Changes to an antibody Fv against an I78 family peptidase inhibitor

The target is an I78 family peptidase inhibitor from Sphingomonas: MLWLLVLAAMPQEEVGPQEDAGVCAAGQAEVLVGERYRRGVPTRAKRLSGARTVRVMWPGQMVTMDFREDRINVRVDYRRRIVAVRCG
The starting antibody, heavy then light chain, each numbered sequentially from its first residue: VH: EVQLVESGGGVVQPGGSLRLSCVASGFTFSDAYFNWVRQAPGKGLEWVAFVNDGGDDKYYAESVRGRFTISRDDSKNTVFLQMDSLRPEDTAIYYCAKDDDWDDDSDREEYDEHWGQGTLVTVSS VL: QSALTQPASVSGSPGQSITISCTGTSSVTGYLNGISWYRQHPGEAPKAIIFDDNKRSSGISNRFSGSKFGNTASLTISGLQAEDEADYYCAADLPSNKYLFGGGTKVTVL

Modelled complex:
């Protein structure tokens, strides 16, 4: 009886597609690895990953230890090459 | 046949405001990234602001951060620079520049950054 | 002051080669990457001539070449001509998604 009430009280249609927007998937953004960093890289990283936000991590930069599923992280080395892209 | 035409420059007192416009033609505006770059009389180039193709990524020089706002209206093929709290050191020619094409799906990479002829802003008592 | 240091002026005679340096100072990485070069004739807007350290912009003569060694980028103009007399700026992307021009170099053709 309780399980029927729970199902009736939680319609899936109201929660669905709007909550998937901006979720980061790093796979397509991996093409950036090895490229030189330039203006426009943050935009390209967001487009390729679907992320809503981007964090560019330079050598020696302090960053928060949090995880965000809507963020793509772009790590740059001392030669300004993109060495990693990861969601979080 | 890429064209960038800046306007809205003029003489304004310190603390005043101006809005610069850059009307673009000859390319797909919605795909382009834009910069404002300024040059004080007899001085070098100073980058001011950047906006991406979606208008959601904007970056500013520290000297103008919090006072200037870059924006775009794709329906009018126009980039704007709203300049508030103007100071004498903001006196410059302001150039609008179309950044390089970032579409690496193209079979041909061609770097062809385009600049307007600029609009003069004078901040003087 | 700019974190990209250029000489204030460079001069040469027609037919000679000149080199303009651009050295990064107090930058985040200690190495320059993705350097652009701009030429500005008097009274005109700047024009990009070199991008990505050593690639020529469309329509730019092969007399212009870019190179980089360590923390210094260089623009070389070979076969110097009177129309090369202009101001030249290097530029680079910096941390925090900022862009920076060097202080500029006036080239004089003697």
């Amino acid at each position: 009886m309780l399980w029927l009430l729970v199902l009736a009280a939680m319609p899936q249609e109201e929660v669905g597609p709007q909550e998937d927007a901006g979720v980061c998937a790093a796979g397509q953004a991996e093409v950036l690895v090895g490229e030189r960093y330039r203006r426009g890289v943050p935009t390209r990283a967001k487009r390729l990953s679907g992320a809503r936000t981007v964090r560019v991590m330079w050598p020696g930069q302090m960053v928060t230890m949090d995880f965000r599923e809507d963020r793509i992280n772009v790590r740059v080395d001392y030669r300004r090459r993109i060495v990693a892209v990861r969601c979080g | 046949e890429v064209q960038l035409v800046e306007s809205g420059g003029g003489v304004v007192q310190p603390g005043g405001s101006l809005r610069l416009s850059c009307v673009a033609s000859g390319f797909t505006f919605s795909d382009a990234y834009f910069n404002w770059v300024r040059q004080a009389p007899g001085k070098g180039l100073e980058w001011v602001a950047f906006v991406n193709d979606g208008g959601d990524d904007k970056y500013y020089a520290e000297s103008v951060r919090g006072r200037f706002t870059i924006s775009r209206d794709d329906s009018k093929n126009t980039v704007f620079l709203q300049m508030d709290s103007l100071r004498p050191e903001d006196t410059a020619i302001y150039y609008c520049a179309k950044d390089d094409d970032w579409d690496d799906d193209s079979d041909r990479e061609e770097y062809d950054e385009h600049w307007g002829q600029g609009t003069l802003v004078t901040v003087s008592s | 002051q700019s974190a990209l240091t250029q000489p204030a002026s460079v001069s040469g005679s027609p037919g000679q080669s000149i080199t303009i340096s651009c050295t990064g100072t107090s930058s985040v990485t200690g190495y320059l990457n993705g350097i652009s070069w701009y030429r500005q004739h008097p009274g005109e807007a700047p024009k990009a001539i070199i991008f990505d350290d050593n690639k020529r912009s469309s329509g730019i003569s092969n007399r212009f070449s870019g190179s980089k060694f360590g923390n210094t980028a260089s623009l070389t103009i070979s076969g110097l001509q009177a129309e090369d007399e202009a101001d030249y700026y290097c530029a680079a992307d910096l941390p925090s998604n900022k862009y920076l021009f060097g202080g500029g170099t006036k080239v004089t053709v003697l």

Every structure and every outcome below is computed from models of the two partners together; none has been measured.

1. The first round makes two changes to the starting design, heavy D53L + heavy D56S. Together they are predicted to weaken binding, so the starting design remains the parent. Both residues sit in CDR-H2, where heavy D53 forms a salt bridge with target R47 and heavy D56 forms one with target K46. The model gives no reliable placement for the new side chains. A likely reason is charge: leucine and serine cannot pair with a lysine or an arginine as aspartate does.

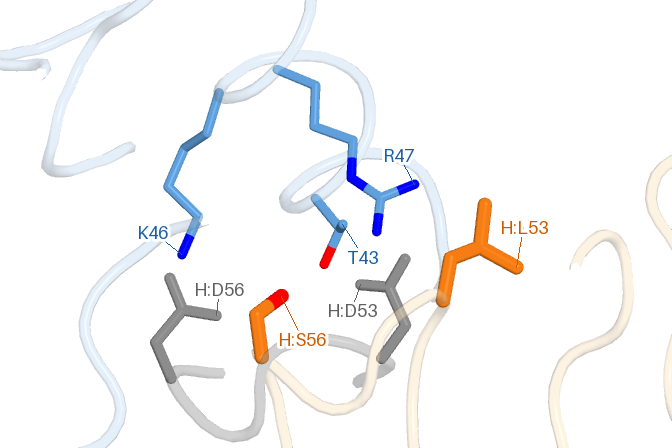
Close-up of heavy D53L and heavy D56S near target T43, K46 and R47, with the old side chains in gray, the new ones in orange and the target's residues in blue. Only one of the repeated predictions is pictured each time, with dashes for its possible hydrogen bonds; a bond that most other predictions lack is treated as absent in the text.

2. This round combines heavy D53E + heavy Y111S + light F51W. The modelled interaction gets weaker, and the parent is unchanged. Heavy D53 again starts from its salt bridge with target R47. Heavy Y111, in CDR-H3, only grazes target R38, and light F51, in the framework, has no lasting contact with the target. Glutamate keeps the negative charge at 53, so lost charge cannot be the explanation there. The variant's pose is too uncertain to show what is.

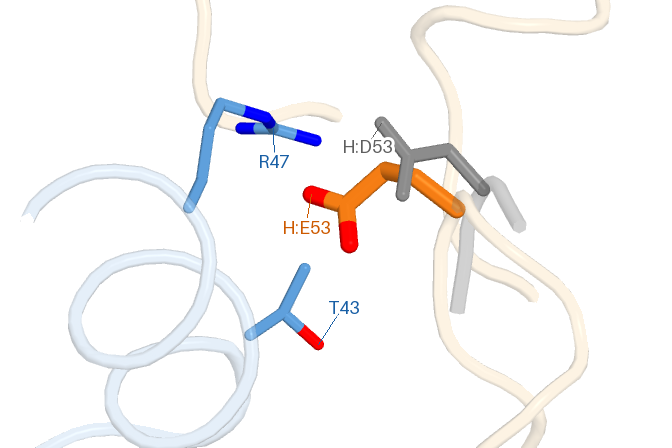
Close-up of heavy D53E, laid onto the earlier design's pose, near target T43 and R47.

3. Three light-chain changes come next: light N33I + light D53G + light S96R. The set is predicted to be deleterious and is not kept. In the parent, light N33 (CDR-L1) lies against target R36, R79 and R80, and its side chain hydrogen-bonds to the backbone of R79. Light D53 (CDR-L2) has no steady contact, and light S96 (CDR-L3) just brushes target W58. The new contacts can't be read with confidence. Isoleucine probably suits position 33 poorly, being greasy and unable to hydrogen-bond among arginines.

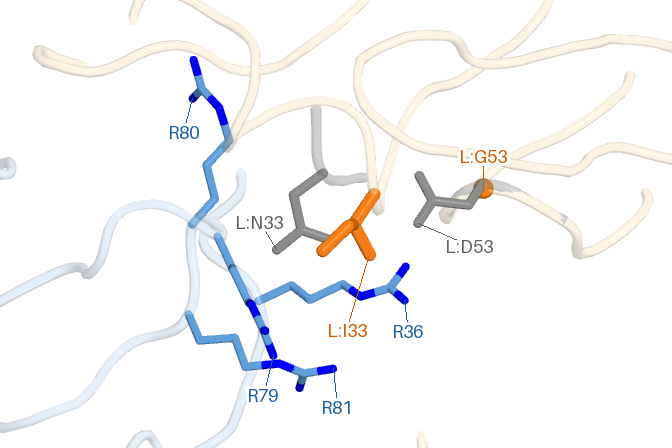
Close-up of light N33I and light D53G, laid onto the earlier design's pose, near target R36, R79, R80 and R81.

4. Here the changes are heavy S106G + heavy R108Y + light N33D. The trio is predicted to strengthen binding and becomes the new parent. Light D33 now forms a salt bridge with target R79 and packs against it, while its backbone hydrogen-bonds to R80. In CDR-H3, heavy Y108 grazes target R38 where the arginine had no steady contact; position 106 touches nothing before or after. Elsewhere, heavy Y59 comes to rest on target R39, and the backbone of light Y31 hydrogen-bonds to R80. A plausible reason for the gain is the negative charge that light D33 brings to an arginine-rich patch.

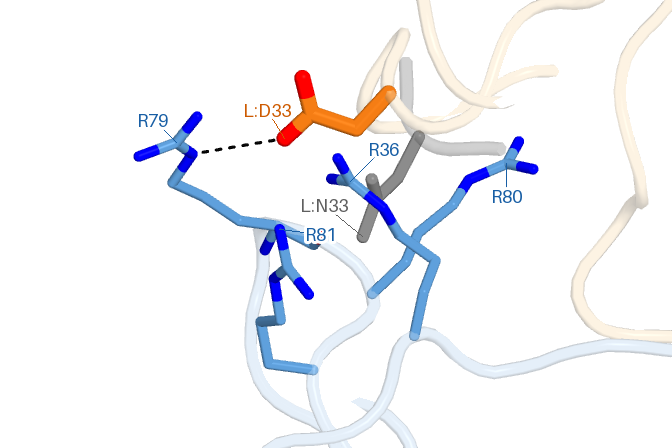
Close-up of light N33D near target R36, R79, R80 and R81.

5. The new parent now receives heavy Y33W + heavy D57G + light D33E. This is expected to reduce affinity by a large margin, and the parent stands. Heavy Y33 (CDR-H1) packs against target G40 and T43. Heavy D57 (CDR-H2) hydrogen-bonds to T43 and forms a salt bridge with K46, a pairing that glycine, with no side chain, cannot make. That loss may contribute. Light D33E keeps its charge, so charge alone doesn't account for any harm it does, and the uncertain pose leaves the three effects tangled.

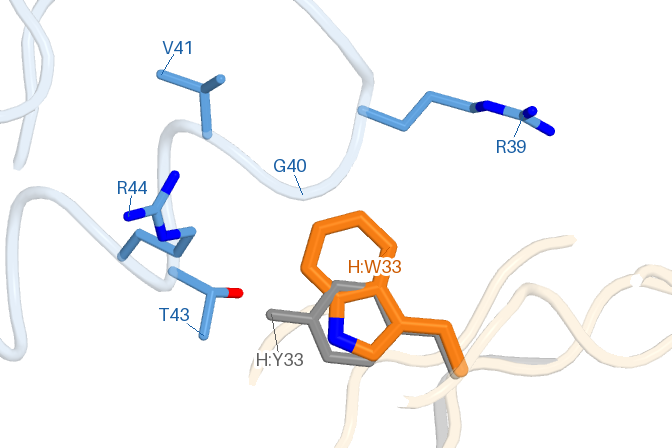
Close-up of heavy Y33W, laid onto the earlier design's pose, near target R39, G40, V41, T43 and R44.

6. Four changes go in together: heavy F50W + heavy D53Q + light D53Y + light P95M. The modelled interaction gets much weaker, and none is carried forward. Heavy F50 (CDR-H2) packs on target R39, and heavy D53 pairs with R47. Light D53 by now forms a salt bridge with target R36, while light P95 (CDR-L3) packs on W58 and hydrogen-bonds to it through its backbone. No trustworthy contacts emerge for the replacements. The likeliest common thread is that two aspartates facing arginines are replaced by uncharged residues.

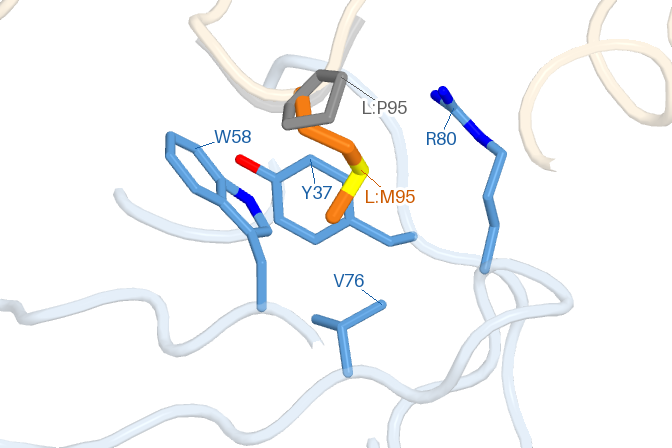
Close-up of light P95M near target Y37, W58, V76 and R80.

7. This round pairs light Y31R + light N97G. It is predicted to be strongly deleterious, leaving the parent as it was. Light Y31 (CDR-L1) packs on target Y78 and hydrogen-bonds to R80 through its backbone; light N97 (CDR-L3) hydrogen-bonds to target Y37. The new arrangement is not resolved. Arginine at 31 adds positive charge beside a target surface already crowded with it, which probably causes repulsion, though glycine also removes the side chain at 97.

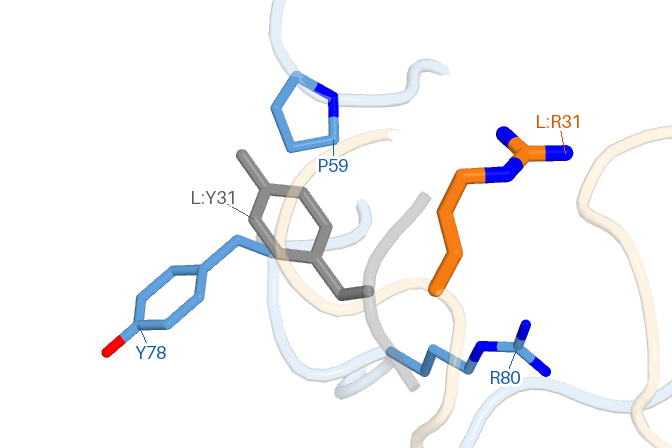
Close-up of light Y31R, laid onto the earlier design's pose, near target P59, Y78 and R80.

8. The changes are heavy D107W + light T29V. They are expected to enhance affinity, and both enter the parent. Heavy D107, in CDR-H3, had no steady contact; heavy W107 packs on target E35, probably because its large ring offers far more surface. Light V29 (CDR-L1) keeps the backbone hydrogen bond to R80 that threonine made. Nearby, heavy D56 adds a salt bridge with target R47, light Y31 packs on R79, and light D33 shifts its packing from R79 to R36.

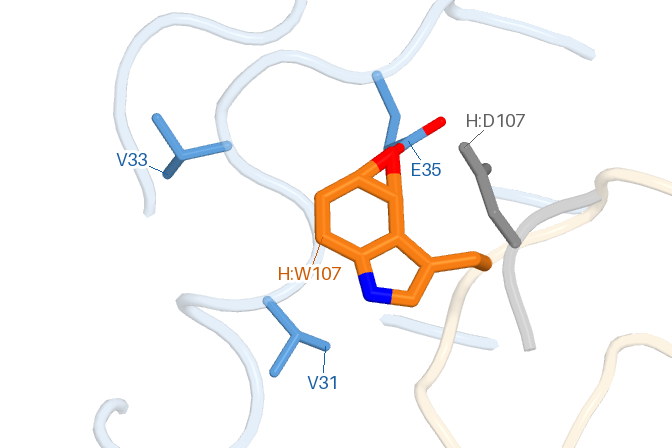
Close-up of heavy D107W near target V31, V33 and E35.

9. Next come heavy D56G + heavy W107Y + light G34P + light N97Y. The combination is predicted to weaken binding greatly, and the parent holds. Heavy D56 had salt bridges with target K46 and R47, heavy W107 packed on E35, light G34 (CDR-L1) skimmed R36, and light N97 hydrogen-bonded to Y37. The model is unsure where the new residues settle. Losing the acid at heavy 56, opposite two basic residues, is a reasonable suspect, but nothing here separates it from the other three.

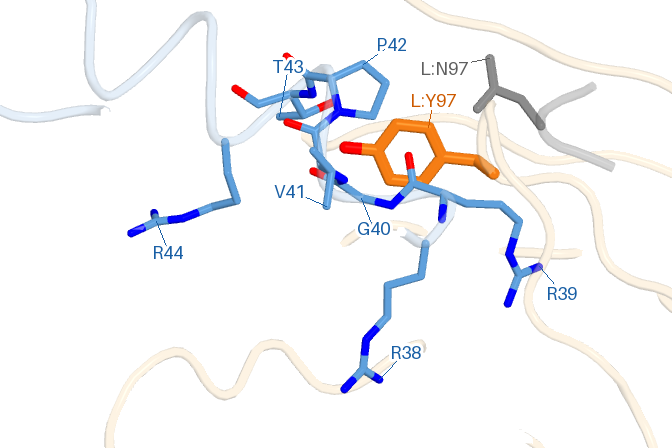
Close-up of light N97Y, laid onto the earlier design's pose, near target R38, R39, G40, V41, P42, T43 and R44.

10. Two light-chain changes follow, light D53V + light N97E. The modelled interaction becomes far weaker, so neither is kept. Light D53 forms a salt bridge with target R36, and light N97 hydrogen-bonds to Y37. The variant's contacts are unclear. Valine has no charge to offer R36, which may explain part of the drop; what glutamate does at 97 cannot be told apart from it.

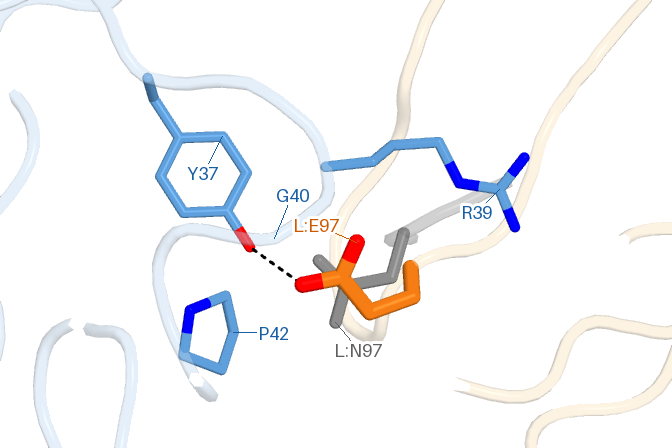
Close-up of light N97E near target Y37, R39, G40 and P42.

11. This round brings heavy N35D + heavy D57E + heavy D101N. Together they are predicted to be beneficial, and the parent takes on all three. In CDR-H1, heavy N35 hydrogen-bonded to target R39, and heavy D35 forms a salt bridge with it. Heavy E57 keeps the salt bridge with K46 and packs on it, giving up the hydrogen bond to T43. Position 101 (CDR-H3) touches nothing either way. Some contacts disappear: heavy D56 with R47, and heavy W107 with E35. Light K68 also no longer sits close to the like-charged R36. The added negative charge facing R39 is a likely contributor.

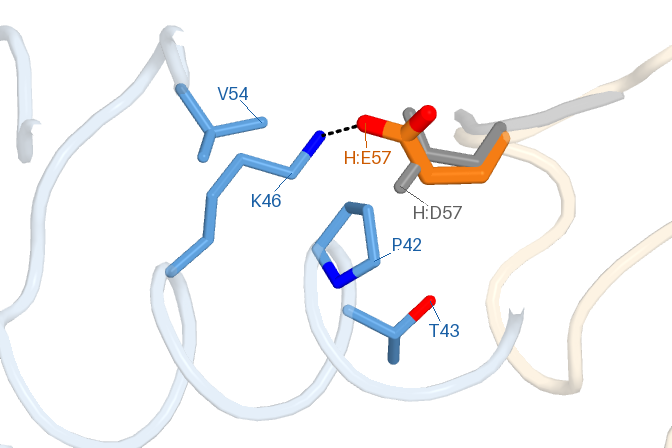
Close-up of heavy D57E near target P42, T43, K46 and V54.

12. Four changes are combined: heavy Y33F + heavy E110N + light S57P + light K98Q. The modelled interaction gets stronger, and this version becomes the parent. Heavy F33 packs on target T43, where tyrosine had only skimmed G40 and T43. Heavy N110 (CDR-H3) packs on R38, which glutamate did not reach. Light P57 (CDR-L2) makes no contact, as before, and light Q98 (CDR-L3) loses a faint touch on R39. Heavy W107 regains E35, heavy Y108 packs on G40, and the side chain of light D93 hydrogen-bonds to the backbone of R39. Removing light K98's positive charge near R39 may help.

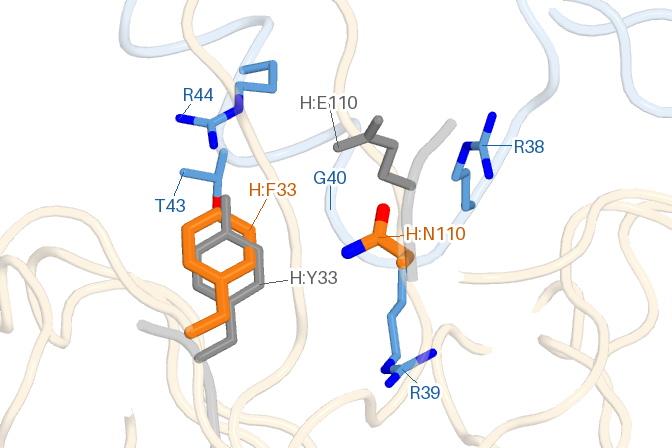
Close-up of heavy Y33F and heavy E110N near target R38, R39, G40, T43 and R44.

13. The changes are heavy Y59D + light D33Q + light D52Q. They are predicted to be severely deleterious, and the parent is retained. Heavy Y59 (CDR-H2) packs on target R39. Light D33 forms salt bridges with R36 and R81, and light D52 (CDR-L2) with R36 and R38. No dependable pose shows what replaces them. Glutamine is similar in polarity but uncharged, so losing two acids among arginines is the probable problem.

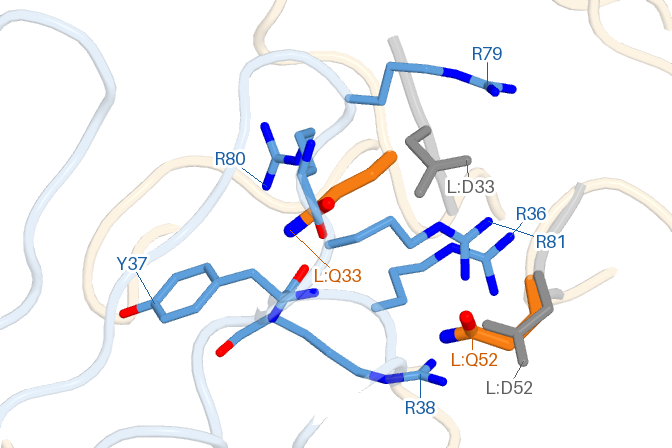
Close-up of light D33Q and light D52Q, laid onto the earlier design's pose, near target R36, Y37, R38, R79, R80 and R81.

14. This round applies heavy D35S + heavy Y108L + light Y99R. Affinity is expected to fall sharply, and the parent stays. Heavy S35 trades the salt bridge with target R39 for a hydrogen bond. Heavy Y108 had packed on R38, G40 and R44; leucine holds none of them. Light R99 (CDR-L3) still packs on R39, but now with like charges close together, a likely source of repulsion. Heavy Y59 also loses R39, and light V29 and light D93 lose their hydrogen bonds to R80 and to the backbone of R39. New contacts from heavy F33 to G40 and from the backbone of light D33 to R80 do not make up for this.

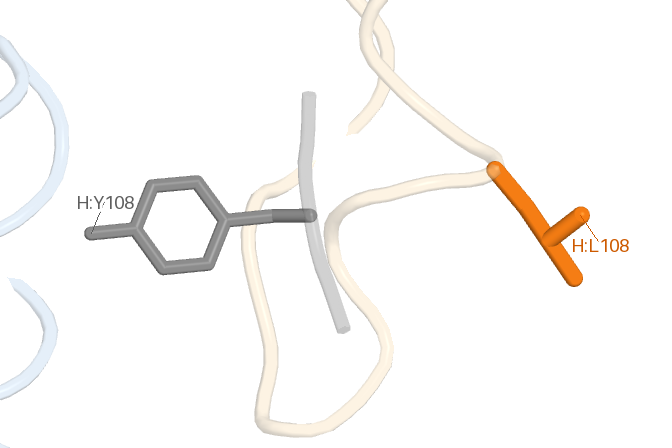
Close-up of heavy Y108L, with the old binder laid onto the new pose; no target residue is close enough to be drawn.

15. Here the parent receives heavy F33L + light G34R. The pair is predicted to weaken binding heavily and is set aside. Heavy F33 packs on target T43, and light G34 lightly touches R36. The replacements have no reliable placement. Arginine at light 34 puts positive charge near R36, a plausible cause, although the loss of the aromatic ring at heavy 33 could matter too.

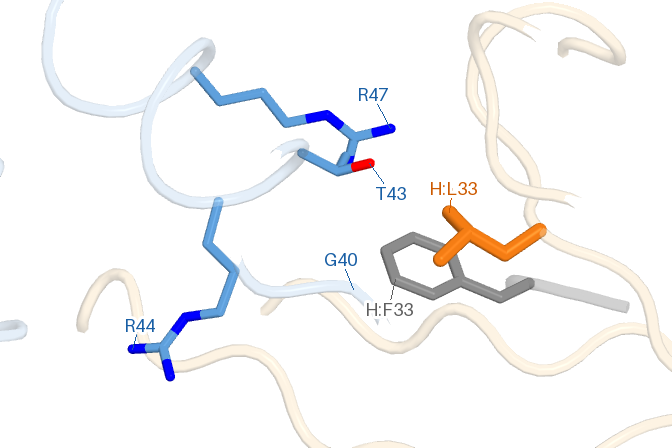
Close-up of heavy F33L near target G40, T43, R44 and R47.

The overall best is therefore the parent formed in round 12, predicted to bind far better than the starting design: VH: EVQLVESGGGVVQPGGSLRLSCVASGFTFSDAFFDWVRQAPGKGLEWVAFVNDGGDEKYYAESVRGRFTISRDDSKNTVFLQMDSLRPEDTAIYYCAKDDNWDDDGWYENYDEHWGQGTLVTVSS VL: QSALTQPASVSGSPGQSITISCTGTSSVVGYLDGISWYRQHPGEAPKAIIFDDNKRPSGISNRFSGSKFGNTASLTISGLQAEDEADYYCAADLPSNQYLFGGGTKVTVL

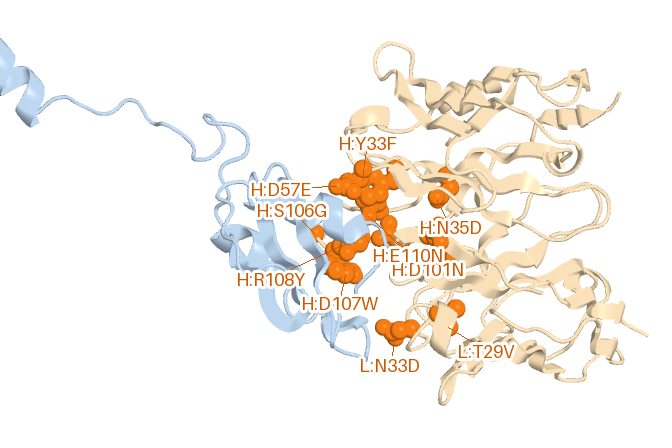
The whole final complex, with the target in pale blue, the binder in pale orange and the side chains that differ from the start as orange spheres.

What this target wants from a binder, as far as the predictions go, is negative charge placed against its many arginines and K46. Heavy D35, D53, D56, E57 and D99 and light D33, D52, D53 and D93 supply it. Length matters as well as charge: rounds containing glutamate at heavy 53 or light 33 do worse, while glutamate at heavy 57 arrives in a round that does better. Aromatic rings are the second need. Heavy F33, F50, Y59, W107 and Y108 and light Y31 and Y99 pack on the target, and at heavy 33 phenylalanine is the favored form over tryptophan or leucine. Light N97 is best left alone, since glycine, tyrosine and glutamate all appear in rounds that fall sharply.

The predictions favor avoiding new positive charge facing the arginines, as at light 31, 34 and 99, and avoiding uncharged replacements for the contacting acids. Because every round joins several changes, these lessons describe patterns, not the proven effect of any single residue.